Mutating a nanobody against a halobacterial output domain

The starting design was a nanobody of 119 residues directed at a halobacterial output domain-containing protein, of which the target sequence may be only one domain. All structures and binding effects described here were computed, and none was measured. Residues are numbered sequentially along each chain, without antibody-specific numbering.

Target: MERTVEADKSVSYTLLCTVAEVESCRPTDLPVLQDTLDVDALDAMFASKSDESPRFEGSLTFEYSDSIVSIRSTPSVTISVSS

Starting nanobody: QVQLVESGGGLVQAGGSLRLSCAASGITVSTYYMGWYRQAPGKERELVAGIFRGSNVTYYADSVKGRFTISRDNAKNTVYLQMNSLKPEDTAVYYCAAINFAGGSALYWGQGTQVTVSS

The nanobody sat with CDR2 against a largely hydrophobic patch. Its F52 lay among target L37, A41, L42, M45 and L60, flanked by V57 on target L37 and F62 and by Y59 on target M45, F56 and L60. Binder R53 formed a salt bridge with target D38, and F101 of CDR3 rested on helical target residues A41 and A44. In the framework, L47 met target F56, K65 hydrogen-bonded to target S59, and Y60 and D62 made backbone-to-backbone hydrogen bonds with target S59 and E57, respectively.

Each variant was built from the best design so far and compared with it. Mutations always refer to the binder.

1. V57S/T58G/F101W was predicted to be damaging. The variant could not be placed reliably on the target, so its contacts were unknown. Serine would offer less nonpolar surface than valine to target L37 and F62, glycine could loosen the binder's backbone, and tryptophan might crowd target A41 and A44. Any of these could have contributed.

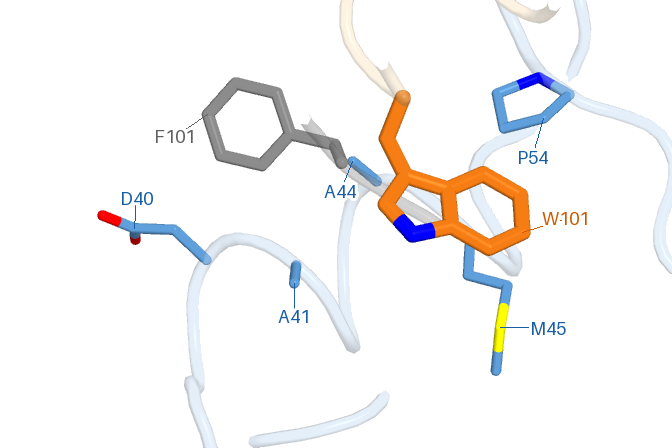
F101W near target A41, A44 and M45, with the old side chain in gray, the new one in orange and target residues in blue. The close-ups each come from a single predicted structure, whose polar contacts are dashed; the text counts only contacts that most of the models share.

2. R53G/G103H was also predicted to be damaging, and it yielded no dependable model of the complex. Glycine cannot supply the positive charge that R53 had paired with target D38, which suggested one cause. G103 had made no lasting contact, but histidine there might have altered the shape of CDR3.

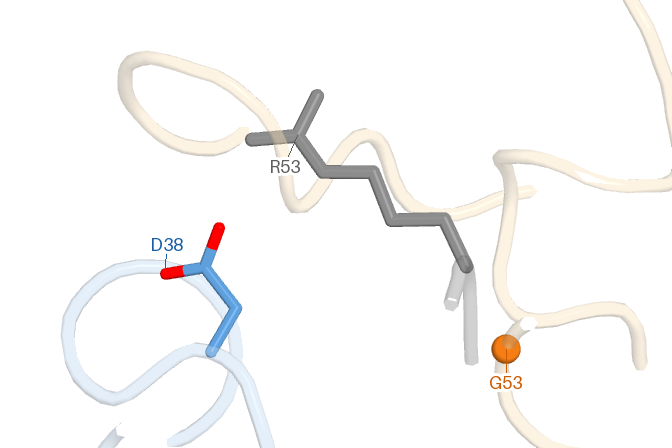
R53G beside target D38.

3. Y33L/F101L was predicted to be tolerated, with no clear gain, and was not kept. In CDR1, L33 grazed target A41, whereas Y33 had lacked a stable contact. L101 still leaned on target A41 but lost A44, while binder R53 settled more closely against target D38. An aromatic ring at 101 thus seemed dispensable in this combination.

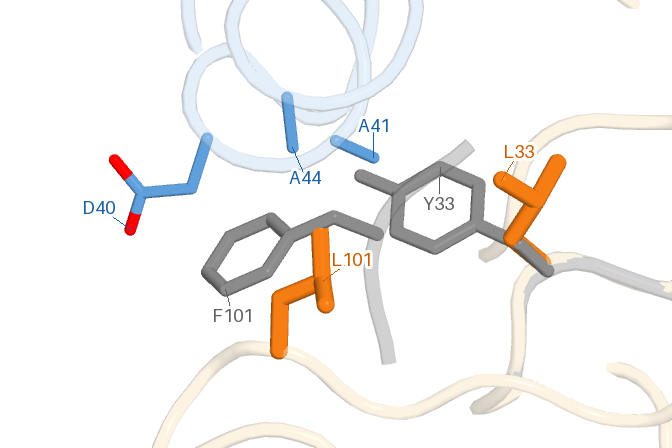
F101L and Y33L near target D40, A41 and A44, with the old binder laid onto the new pose.

4. For F52V/R53H, the predicted effect was damaging, and the binding arrangement became uncertain. Valine is probably too short to span the patch from target L37 to L60 as F52 had. Histidine, shorter than arginine and mostly uncharged at neutral pH, would also be a weaker partner for target D38.

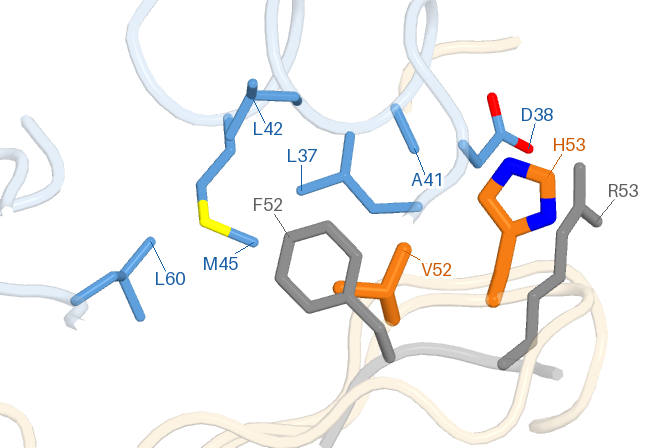
F52V and R53H among target L37, D38, A41, L42, M45 and L60.

5. The combination F52T/V57W/F101L was predicted to be damaging. No trustworthy placement emerged. Threonine put a small, polar side chain at the center of the hydrophobic patch, and tryptophan may have been too bulky for the space by target L37 and F62. Since F101L had appeared in a tolerated variant, the CDR2 mutations were the likelier causes.

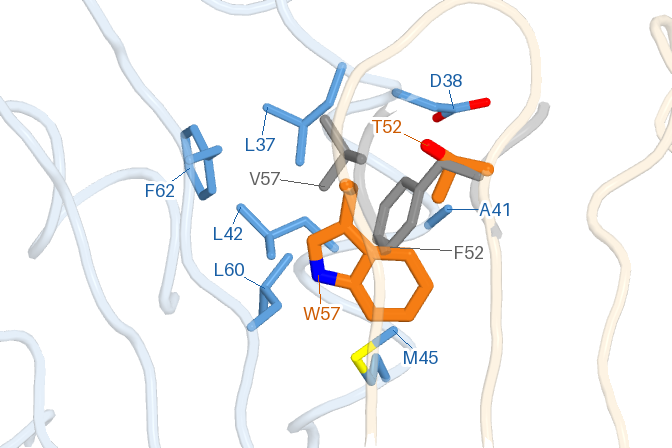
V57W and F52T near target L37, M45, L60 and F62, with the variant laid onto the earlier design's pose.

6. F52V/V57T was predicted to be damaging as well, leaving the complex poorly defined. Threonine resembles valine in shape but exchanges a methyl group for a hydroxyl, a doubtful match for target L37 and F62. F52V had now been harmful in two combinations, one with R53 intact, which pointed toward the missing ring without isolating it.

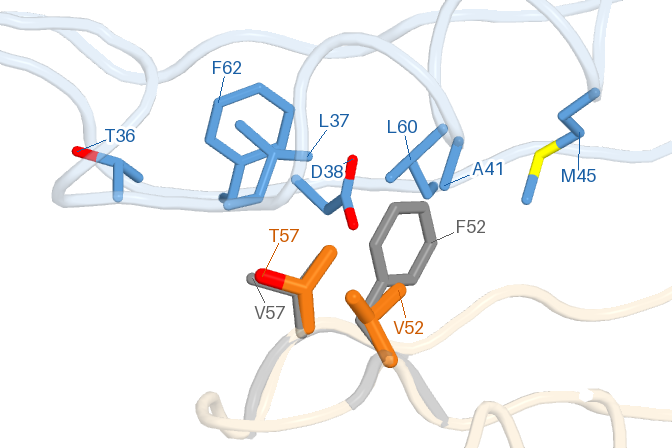
F52V and V57T near target L37, M45, L60 and F62, with the variant laid onto the earlier design's pose.

7. Replacing two aromatic residues in F52I/Y59I was predicted to be damaging, and the variant found no convincing position on the target. Both original rings had touched target M45 and L60. Isoleucine preserves hydrophobicity but lacks a broad, flat face, so size and shape probably mattered at one or both sites.

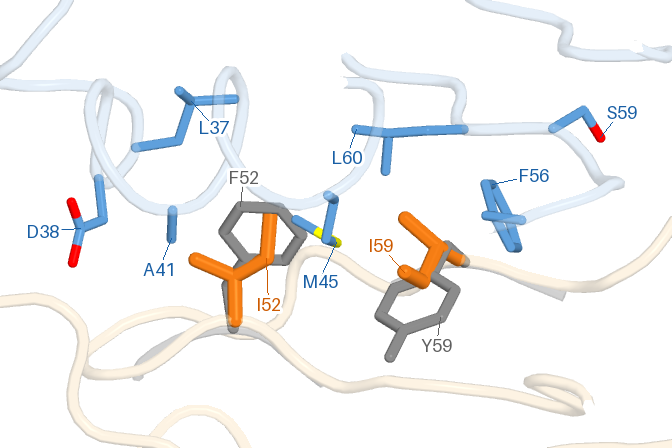
F52I and Y59I near target L37, M45, F56 and L60.

8. F52L/T58M/F101V was predicted to be damaging. Its contacts could not be established. Leucine at 52 would cover less of the central patch than phenylalanine, and valine at 101 might fall short of target A41 and A44. T58 had only brushed target L60 and T61, so its contacts gave little clue to the effect of methionine.

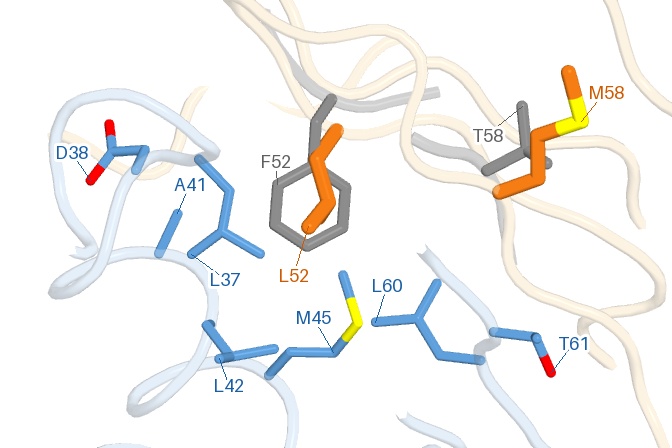
F52L and T58M near target L37, M45, L60 and T61.

9. With Y59E/F101P, the prediction was again damaging, and no reliable complex was obtained. Glutamate brought a charge to the site where tyrosine had covered target M45, F56 and L60, none of which has a side chain to offset it. Proline may also have distorted CDR3.

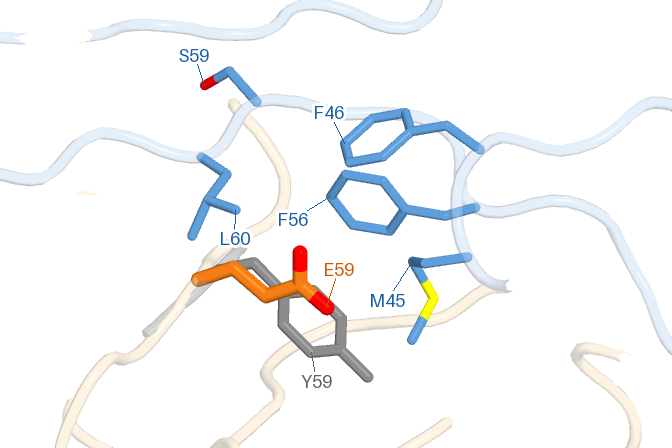
Y59E near target M45, F56 and L60.

10. G103T/L107Y was predicted to be advantageous and became the best design so far. T103 made a hydrogen bond to target R55 involving the backbone, where glycine had made no persistent contact. Position 107 had no stable contact as either leucine or tyrosine. The new bond, or a better-ordered CDR3, could explain the gain, although the two mutations were not separated. Both were carried forward.

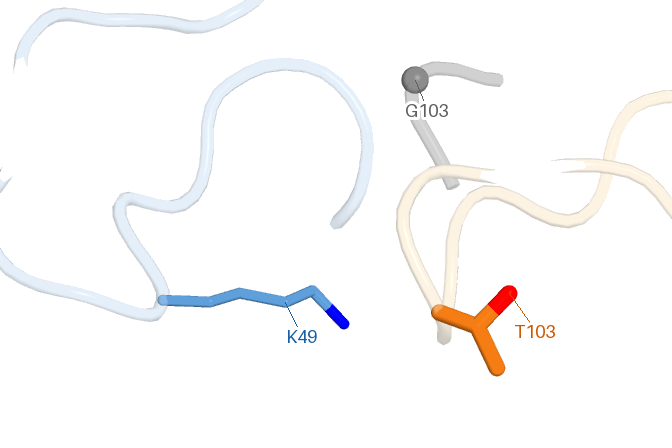
G103T near target K49, with the old binder laid onto the new pose.

11. F52G/Y59L/A102L was predicted to be severely damaging, and the variant could not be positioned with confidence. Glycine removed the side chain that had reached target L37, A41, M45 and L60, while leucine replaced the neighboring ring over target M45, F56 and L60. This probably left much of the patch uncovered. A102 had made no regular contact.

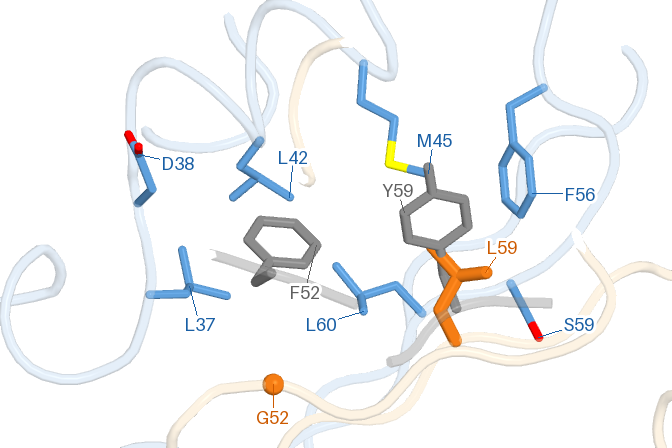
Y59L and F52G near target L37, M45, F56 and L60.

12. Y33N/F52W/A102D was predicted to be tolerated, leaving the best design so far unchanged. W52 retained the contacts of F52 and also reached target L42, suggesting room for a larger ring. In the parent design, Y33 had come to hydrogen-bond with target D38 and lie against D38 and A41, but N33 only skimmed them. D102 lightly touched target A44. Gains and losses may have offset one another.

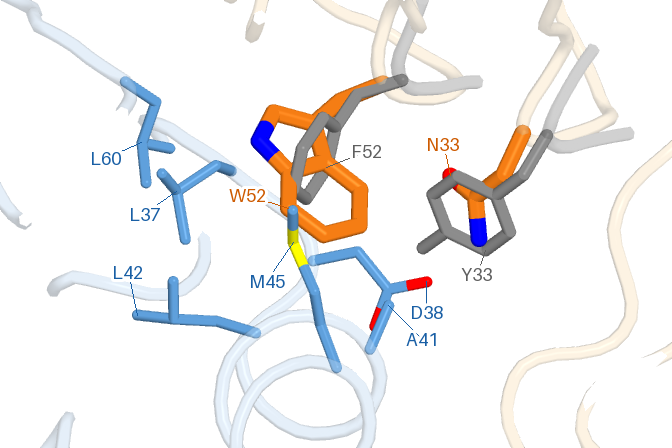
F52W and Y33N near target L37, D38, A41, L42, M45 and L60.

13. S30N/Y33N/N100D was predicted to be strongly advantageous, and all three mutations passed into the best design so far. N33 kept the hydrogen bond to target D38 while giving up the tyrosine's close fit against D38 and A41, and binder R53 drew closer to D38. The smaller amide may have left more room for the arginine. However, Y33N had brought no net gain in variant 12, and positions 30 and 100 lacked stable target contacts before and after mutation. The contacts did not explain the size of the improvement.

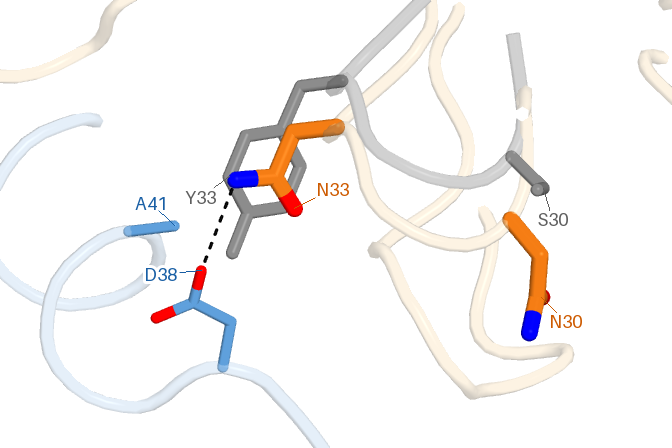
Y33N and S30N, shown with target D38 and A41.

14. F52P/S55I/Y59K was predicted to be highly damaging, with no credible placement on the target. Proline removed the central ring and could have bent CDR2, while lysine put a charge against target M45, F56 and L60. Like the glutamate in variant 9, it was probably ill suited to that nonpolar surface. S55 had only grazed target T36 and L37, and its role remained unclear.

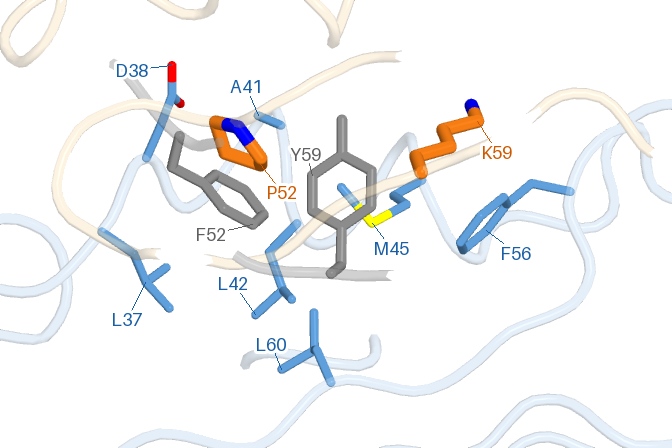
F52P and Y59K near target L37, M45, F56 and L60.

15. The pair R53Q/F101L was predicted to be damaging, although the complex stayed well defined. Q53 still lay against target D38, but a neutral hydrogen bond replaced the salt bridge. L101 met target A41 and M45, just as F101 did in the parent design. Together with the tolerance seen in variant 3, this made the lost charge the more plausible cause.

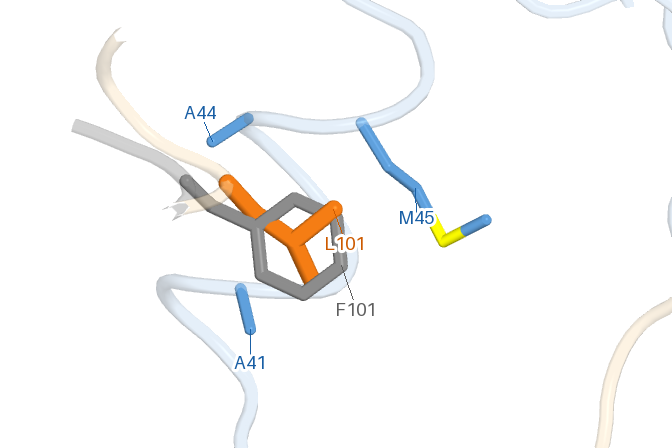
F101L beside target A41, A44 and M45.

16. For V57I/T58V/Y59D, the predicted effect was severely damaging, and the new contacts could not be determined. Aspartate is short and charged, and seemed a poor substitute for the ring on target M45, F56 and L60. The other mutations were chemically milder, but extra bulk by target L37 and F62, or loss of the T58 hydroxyl, could also have counted.

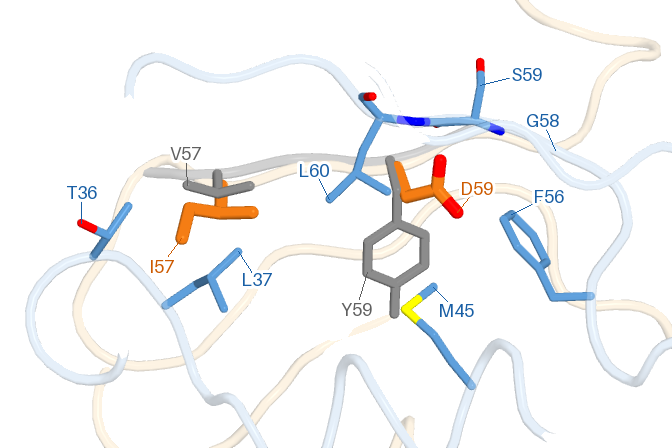
V57I and Y59D near target L37, M45, F56 and L60, with the variant laid onto the earlier design's pose.

17. N33H/V57E/F101L was predicted to be very damaging, even though the mutated positions all stayed in contact. H33 kept the hydrogen bond to target D38 and pressed against D38 and A41, while L101 still met target A41 and M45. E57 remained on target L37 and F62, probably at the cost of shielding a charge from water. Elsewhere, binder F52 lost target A41 and binder R53 fitted less closely against target D38, perhaps displaced by the histidine.

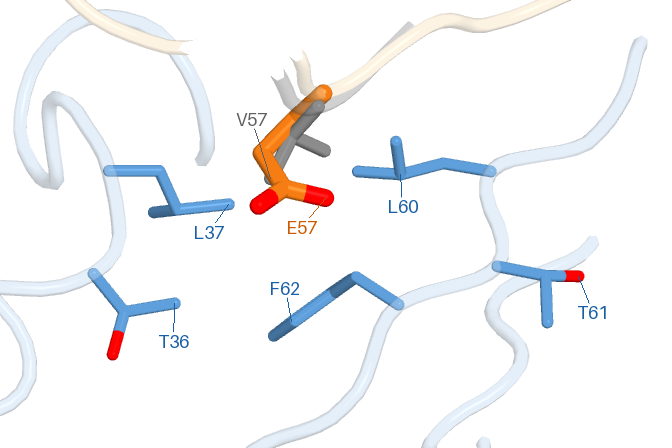
V57E near target L37, L60 and F62.

The best design overall was variant 13, which carried S30N/Y33N/N100D/G103T/L107Y and was predicted to bind far better than the starting nanobody. Its confidently modelled interface preserved the original CDR2 and included an additional salt bridge between binder D62 and target R72.

Final nanobody: QVQLVESGGGLVQAGGSLRLSCAASGITVNTYNMGWYRQAPGKERELVAGIFRGSNVTYYADSVKGRFTISRDNAKNTVYLQMNSLKPEDTAVYYCAAIDFATGSAYYWGQGTQVTVSS

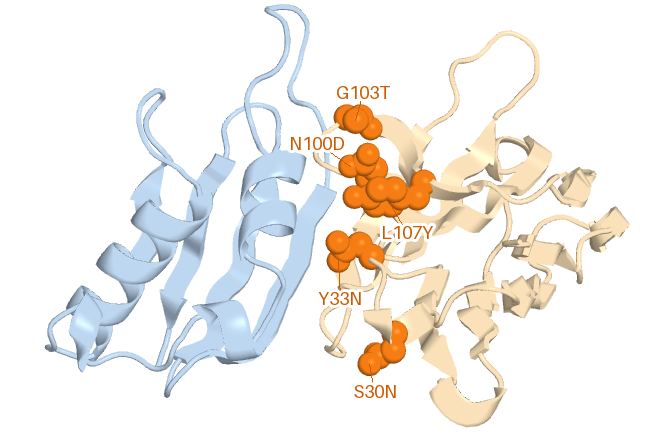
The whole final complex, with the target in pale blue, the binder in pale orange and side chains that differ from the start as orange spheres.

For this target, the predictions favored aromatic side chains over the hydrophobic patch around target L37, M45, F56 and L60. That meant phenylalanine, or possibly tryptophan, at binder position 52 and tyrosine at 59, with a compact valine at 57 against target L37 and F62. Target D38 was best served by arginine at binder 53, accompanied by a hydrogen-bonding asparagine at 33. Binder 101 suited a sizable hydrophobic residue, phenylalanine or in one combination leucine, against the target's helix. The framework contacts from L47, Y60, D62 and K65 completed the interface but were never tested by mutation.

The predictions disfavored nonaromatic residues at binder 52 and 59, charge at 57 or 59, and loss of the positive charge at 53. Gains came from leaving that core intact and altering its surroundings in CDR1 and CDR3. Because every variant combined mutations, these preferences remain inferences about individual positions.